# A nanobody against a Paraburkholderia DUF3331 protein

The site on this DUF3331 domain-containing protein from Paraburkholderia is largely nonpolar, with alanine-rich helical surface beside strands bearing aromatic and aliphatic side chains. A binder has to cover this uneven surface while accommodating the polar and charged groups scattered across it.

Target sequence: MAARAVFNGRVPTIRSIEWQTDTTVLVSWSDATRGSYLDQTWRAGYARVSGVCALSGMSVKRGDVVFRPFHRGTAPPSNALDMILASVLTRYAAGQLVLA

Starting nanobody: QVQLVESGGGLVQAGDSLRLSCAASGRTSPFIYMGWFRQAPGKERERVASIFTALGETDYADSVKGRFTISRDNAKRTLYLQMNTLKPEDTAVYYCAAYDTNSNVYWGQGTQVTVSS

Computed backbone of the complex, before any changes:
Amino acid sequence: MAARAVFNGRVPTIRSIEWQTDTTVLVSWSDATRGSYLDQTWRAGYARVSGVCALSGMSVKRGDVVFRPFHRGTAPPSNALDMILASVLTRYAAGQLVLA
Amino acid sequence: QVQLVESGGGLVQAGDSLRLSCAASGRTSPFIYMGWFRQAPGKERERVASIFTALGETDYADSVKGRFTISRDNAKRTLYLQMNTLKPEDTAVYYCAAYDTNSNVYWGQGTQVTVSS
Repeated sequence: MAARAVFNGRVPTIRSIEWQTDTTVLVSWSDATRGSYLDQTWRAGYARVSGVCALSGMSVKRGDVVFRPFHRGTAPPSNALDMILASVLTRYAAGQLVLA
Repeated sequence: QVQLVESGGGLVQAGDSLRLSCAASGRTSPFIYMGWFRQAPGKERERVASIFTALGETDYADSVKGRFTISRDNAKRTLYLQMNTLKPEDTAVYYCAAYDTNSNVYWGQGTQVTVSS
């Protein structure tokens, strides 16, 4: 059973994050302007530009470890430039250890 | 069944070093997070150091930064904590913990570290 995190009430609208591998997560999200995706694949990598973490709102710096949407050469998704900090997911996992 | 087994604890003097090991046995889904936690008498358990396994990103509690180093050996499924310049304040039971891709949580039984002045 894959790991799953559900974030209710958050703006922007990330609904769930499910681990597929230690470098790949499935992210479900919706947004009134940008559309929605169910189980969109995001992969680990390094941030190439600065930005904002789509989950926490924290600053992202170039070189930070992030997850980004993956796509295979069709039109990019509306959230192609979104990033989630790996450190935010790490803190979530640490919280699950405490709750268990 | 998965077990995490800590070793390497003991009684040392202030300024000494210790290396803790945590070996995972049994079949598991890949770990995404591993960490060391500690609990001193009368205190809440606190995170000491952690590693995100995919890209090796580490994080440390401020109180141990610069003195402790977390590392792991993927081939042996072993997590380490190198503890240098130990202080009496580091006295605690140290626990290894892991979280895998299936949301399973694993805790070790703990190993005592006692640092005398």

All structures and binding outcomes here come from computed models of the complex, and none is measured. Numbering is sequential along each chain and follows no antibody scheme. Every edit is to the nanobody and is made on the current lead, initially the starting design.

## CDR3 and the target's helical face

Tyr99 to Val alters a CDR3 residue lying against target Ala3, Ala93, Gln96 and Leu97. Predicted binding is improved, and this variant becomes the current lead. Valine touches only target Ala94, and binder Val105 loses target Ala100. Fewer contacts do not explain the gain, though a compact side chain may let the helical face sit more comfortably.

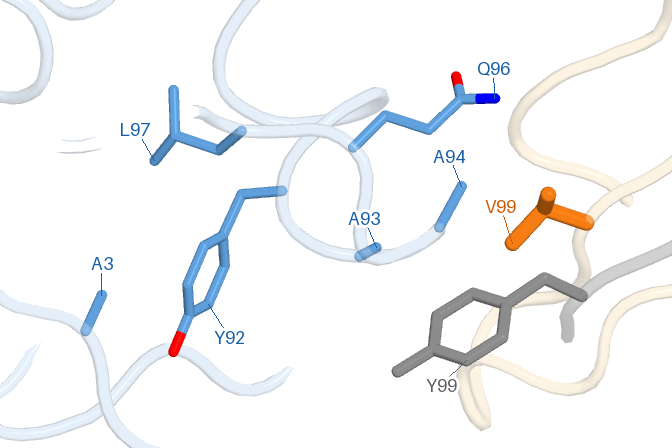
Tyr99 to Val near target Ala93, Ala94, Gln96 and Leu97, with the old side chain gray, the new one orange and the target blue. Only one of the repeated predictions is pictured each time, with dashes for its possible hydrogen bonds; the text follows the consensus of the predictions, so the two can differ.

## The three loops across strands and helices

In CDR2, Phe52 to Ser is paired with Glu57 to Arg. In the current lead, Phe52 rests on target Ser87 and Thr90, and Glu57 on target Val65. The pair reduces predicted binding and leaves no reliable docking. Losing the ring or reversing the charge could be responsible.

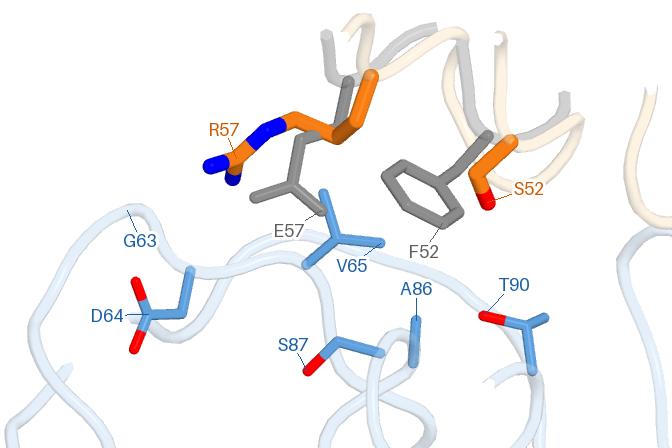
Phe52 to Ser and Glu57 to Arg near target Val65, Ser87 and Thr90.

Thr101 to Val replaces a hydroxyl with a methyl where CDR3 meets target Trp19 and Thr21. Predicted binding is essentially unchanged, so threonine stays. Valine keeps both contacts, suggesting that the hydroxyl adds little.

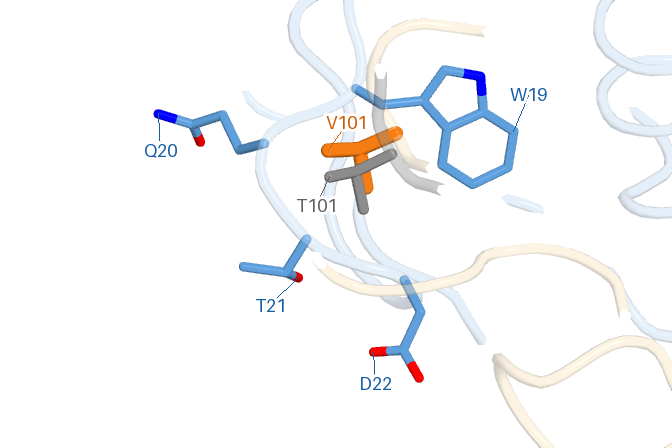
Thr101 to Val beside target Trp19 and Thr21.

One variant combines Tyr33 to Arg, Leu55 to Phe, Glu57 to Phe and Thr101 to Gly. On the target, Tyr33 touches Thr90, Leu55 covers Ala44, Gly45, Tyr46 and Val65, Glu57 meets Val65, and Thr101 meets Trp19 and Thr21. Predicted binding is sharply reduced, with no dependable placement. Added charge, crowding in CDR2 and lost CDR3 packing are all possible causes.

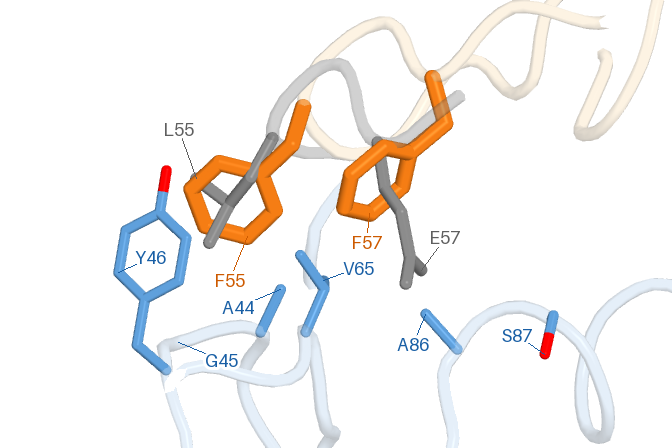
Leu55 to Phe and Glu57 to Phe near target Ala44, Tyr46 and Val65.

Phe31 to Tyr and Ile32 to Tyr in CDR1 accompany Phe52 to Leu and Ala54 to Leu in CDR2. Phe31 grazes target Asp22, Ile32 contacts target Trp19, Asp22 and Thr90, Phe52 contacts target Ser87 and Thr90, and Ala54 meets target Thr23. The result is reduced predicted binding and an uncertain orientation. The bulkier residues at 32 and 54 may not fit, but no edit is isolated.

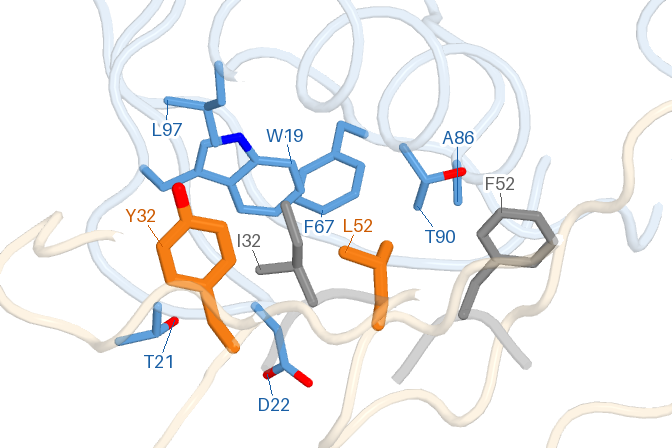
Ile32 to Tyr and Phe52 to Leu near target Trp19, Asp22 and Thr90.

Phe31 to Gly and Glu57 to Leu change residues that brush target Asp22 and rest on target Val65, respectively. Predicted binding is greatly reduced, and the model finds no convincing arrangement. Leucine would seem to suit a valine neighbor, so the contacts offer little explanation; glycine may loosen CDR1.

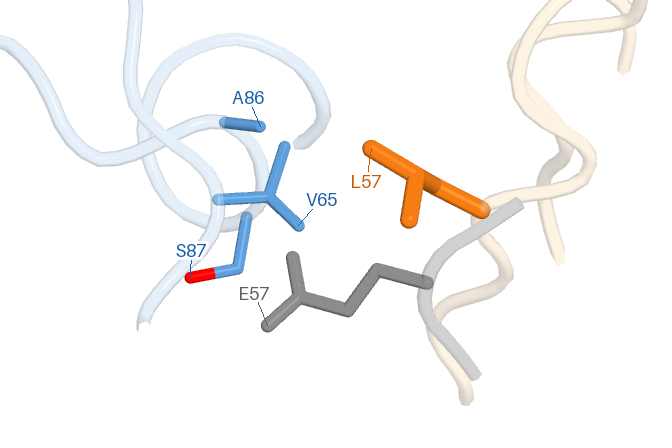
Glu57 to Leu near target Val65, Ala86 and Ser87.

Glu57 to Ala comes with Ser103 to Leu in CDR3. The glutamate lies on target Val65, while the serine only skims target Met1 and Ala93. Together they improve predicted binding and give the new current lead. Ala57 keeps Val65, Leu103 settles against Ala93, and binder Asp59 gains a salt bridge to target Arg91, although binder Ile32 and Thr101 lose target Asp22 and Thr21, respectively. Shedding a charge beside valine, adding nonpolar packing and forming the ion pair could each help.

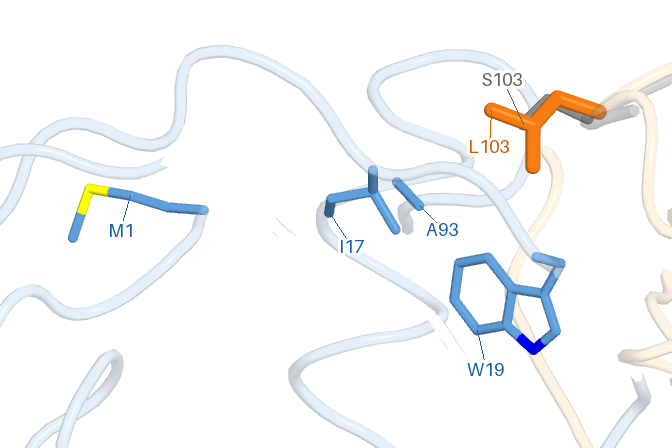
Ser103 to Leu near target Met1, Trp19 and Ala93.

Tyr33 to Arg, Gly56 to Asp, Leu103 to Asn and Val105 to Thr are made together. Gly56 has no stable partner, while Tyr33, Leu103 and Val105 touch target Val98, Ala93 and Leu97, respectively. Predicted binding is heavily reduced, and no clear binding mode emerges. Making several nonpolar contacts more polar at once probably costs too much.

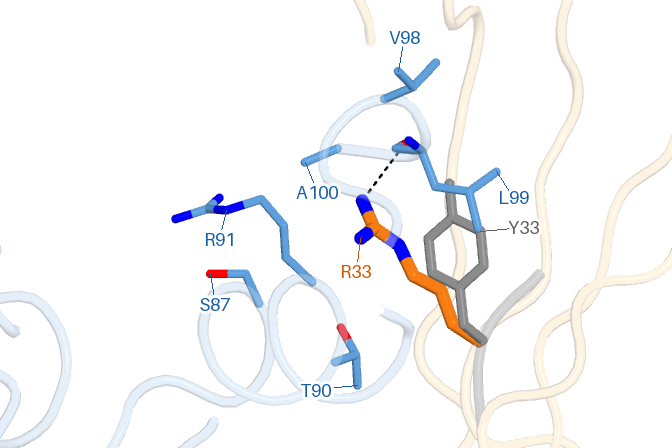
Tyr33 to Arg near target Thr90, Arg91 and Val98.

Another variant joins Pro30 to Gly, Tyr33 to Thr, Phe52 to Tyr and Ala54 to Pro. Pro30 has no regular contact, Tyr33 touches target Val98, Phe52 touches target Ser87, Thr90 and Arg91, and Ala54 touches target Phe67. Predicted binding is improved, and all four edits carry forward.

The nanobody shifts position. Tyr52 now sits among target Trp19, Ala44, Val65, Phe67, Ala86 and Thr90 and hydrogen-bonds to the backbone of target Asp22. Pro54 meets target Asp22 and Thr23, and Thr33 meets target Thr90. Binder Gly30 grazes Asp22, and binder Ile32 and Thr101 pack against it, while binder Ile32, Val99 and Leu103 give up helical contacts. A ring that fills a nonpolar pocket and satisfies a backbone group is a plausible reason for the gain, though the four edits share the credit.

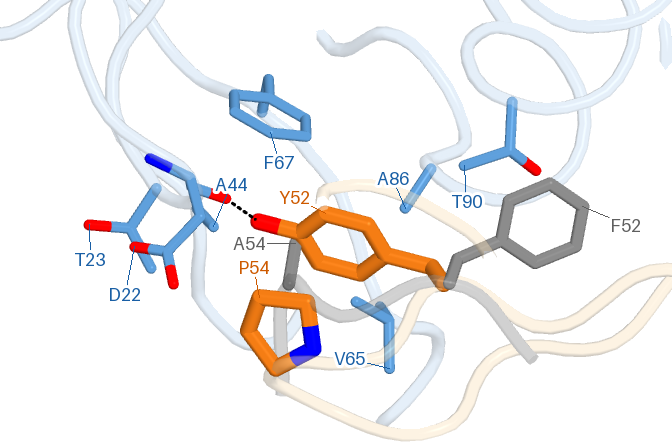
Phe52 to Tyr and Ala54 to Pro near target Asp22, Thr23, Val65 and Phe67.

Gly30 to Ser, Tyr52 to Val, Thr58 to Phe and Asp59 to Phe follow. Gly30 and Thr58 lightly touch target Asp22 and Ser87, respectively, Tyr52 occupies its pocket, and Asp59 pairs with target Arg91. This set greatly reduces predicted binding. The nanobody moves, Ser30 meets Asp22, Val52 reaches only Ser87, and neither phenylalanine finds a steady partner. Losing the pocket contacts, hydrogen bond and salt bridge likely accounts for much of the drop.

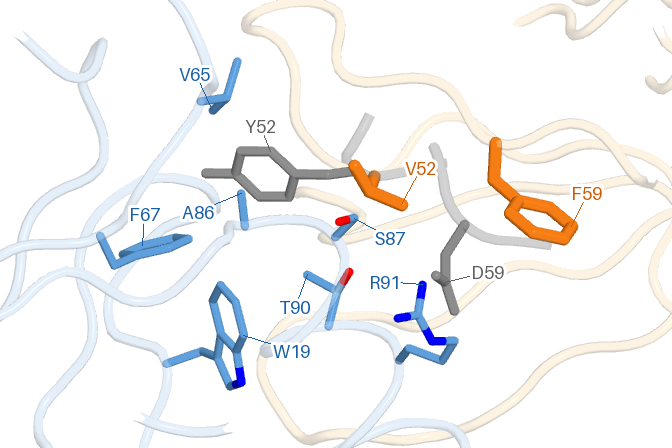
Tyr52 to Val and Asp59 to Phe near target Trp19, Phe67, Ser87 and Arg91.

## The rim and its neighboring contacts

Phe31 to Ile and Asn102 to Ser affect peripheral residues, the first brushing target Asp22 and the second target Ala2 and Ala3. With improved predicted binding, this variant takes over as the current lead. Ile31 still only brushes Asp22, and Ser102 only Ala3, so the contacts leave the gain unexplained.

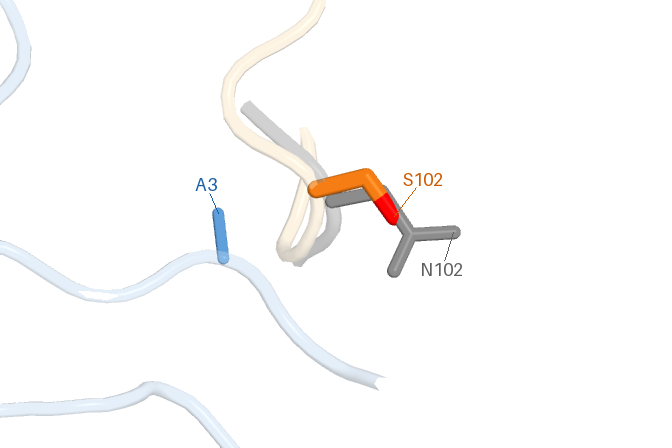
Asn102 to Ser beside target Ala3.

Thr33 to Tyr, Leu55 to Phe, Ala57 to Pro and Ser102 to His make up one variant. On the target, Thr33 touches Thr90, Leu55 touches Ala44, Gly45 and Val65, Ala57 touches Val65, and Ser102 skims Ala3. Predicted binding is markedly reduced. Tyr33 adds target Ala94 and Leu97, Phe55 adds target Tyr46, Pro57 keeps Val65, and His102 has no lasting contact. The extra reach may come with crowding, or proline may strain CDR2.

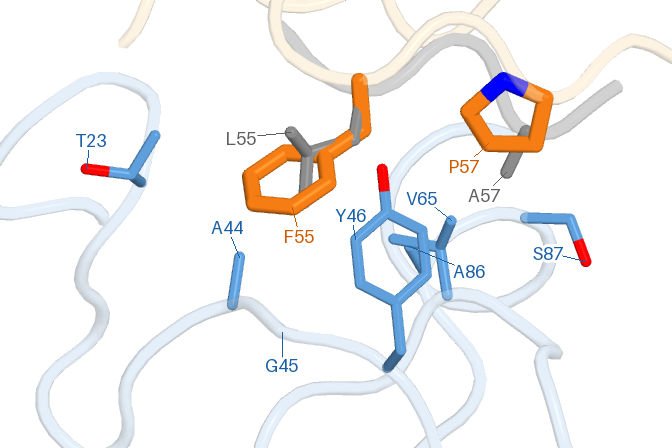
Leu55 to Phe and Ala57 to Pro near target Ala44, Tyr46 and Val65.

Thr58 to Pro changes a CDR2 residue at the very edge of target Ser87. Predicted binding stays about level, and the edit is not kept. Proline is equally peripheral. Binder Ala57 and Asp59 gain packing on target Ser87 and Arg91, respectively, perhaps offset by binder Trp107 losing target Leu97.

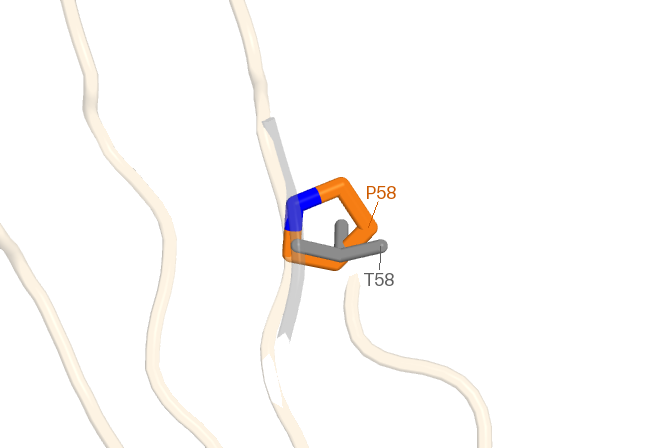
Thr58 to Pro, with no target residue near enough to draw.

Ile31 to Val, Thr33 to Phe, Tyr52 to Lys and Leu103 to Pro arrive together. Ile31 grazes target Asp22, Thr33 meets target Thr90, Tyr52 fills the pocket by target Trp19 and Phe67, and Leu103 now touches target Ala3. Predicted binding is strongly reduced, without a trustworthy docking. A charged lysine facing that nonpolar pocket is a likely cause, though the other edits may contribute.

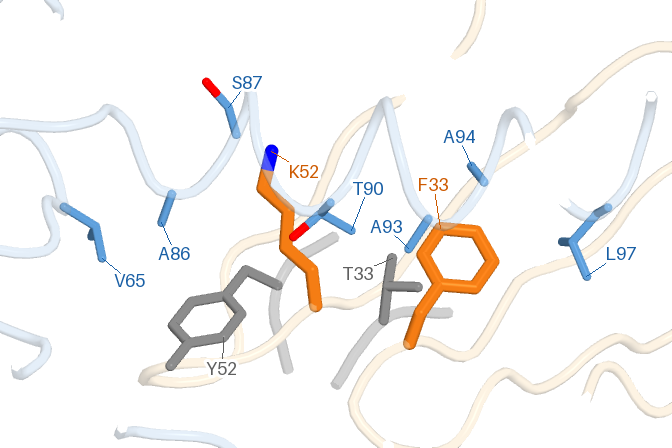
Tyr52 to Lys and Thr33 to Phe near target Val65, Ala86, Thr90 and Ala94.

## Aliphatic contacts on helix and strands

Val105 to Thr puts a hydroxyl on a CDR3 residue that rests against target Leu97. Predicted binding is about unchanged, and valine is retained. Threonine makes no steady contact, and binder Phe37, Val99 and Trp107 also lose Leu97, suggesting that this patch matters less than its many neighbors imply.

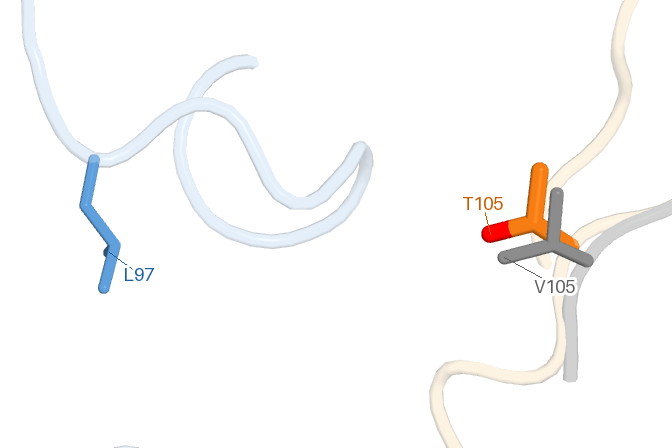
Val105 to Thr beside target Leu97.

Leu55 to Ile moves the branch point of the side chain covering target Ala44, Gly45 and Val65. Predicted binding is reduced. Isoleucine keeps Ala44 and Val65 but trades Gly45 for target Tyr46, so branching near the backbone may fit these strands less closely.

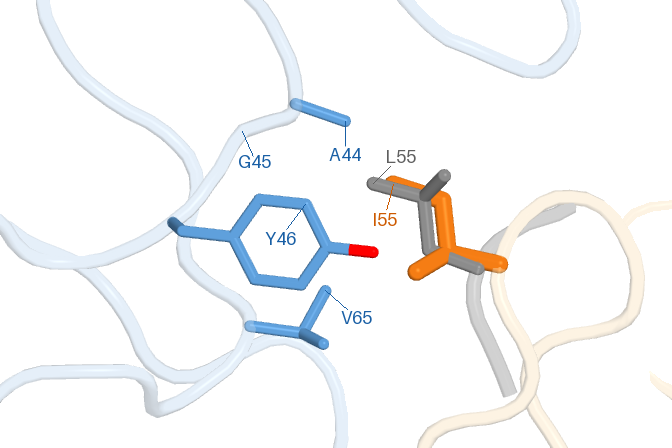
Leu55 to Ile against target Ala44, Gly45, Tyr46 and Val65.

Leu55 to Lys places a charge at the same contact with target Ala44, Gly45 and Val65. Here predicted binding is severely reduced, and no well-defined complex is modelled. The patch probably offers nothing to compensate for taking lysine's amino group out of water.

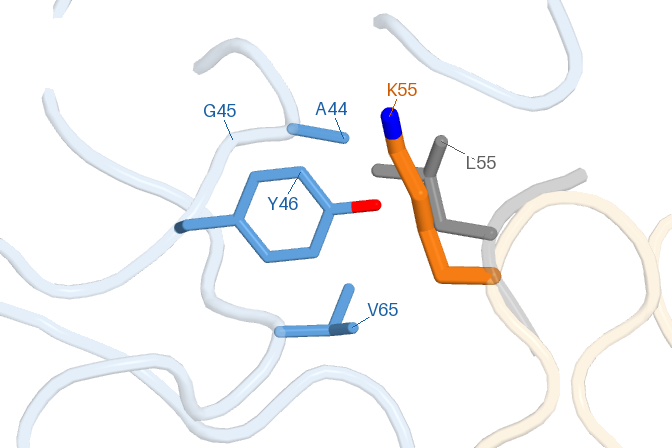
Leu55 to Lys near target Ala44, Gly45, Tyr46 and Val65.

## What the target wants from a binder

The best design carries Gly30, Ile31, Thr33, Tyr52, Pro54, Ala57, Val99, Ser102 and Leu103 in place of the starting residues. Its predicted binding is greatly improved over the start, and its interface is modelled with confidence.

Final nanobody: QVQLVESGGGLVQAGDSLRLSCAASGRTSGIITMGWFRQAPGKERERVASIYTPLGATDYADSVKGRFTISRDNAKRTLYLQMNTLKPEDTAVYYCAAVDTSLNVYWGQGTQVTVSS

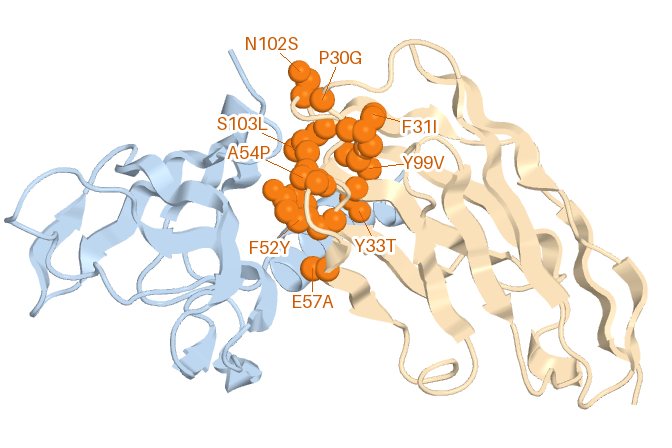
The final complex, with the target pale blue, the binder pale orange and side chains that differ from the start as orange spheres.

The predictions favor an interface centered on CDR2. Binder position 52 suits a tyrosine that reaches target Trp19, Val65 and Phe67 and hydrogen-bonds to the Asp22 backbone. Position 55 prefers leucine over target Ala44 and Gly45, with isoleucine and especially lysine faring worse as single edits. Compact Pro54 and Ala57 flank it, and binder Asp59 pairs with target Arg91, although framework Arg47 brings a like charge close to that arginine.

Against the helical face, the models favor valine over tyrosine at binder position 99 and, less certainly, a small threonine at 33. Binder Ile32 and Thr101 cover target Trp19, while Phe37, Val99, Val105 and Trp107 surround target Leu97. Positions 58, 101 and 105 each tolerate the one edit tried alone there.

The clearest thing to avoid is lysine's charge at 55. Grouped edits also argue, more tentatively, against removing the ring at 52, introducing larger residues at 57, or putting arginine or a ring at 33 of the final design.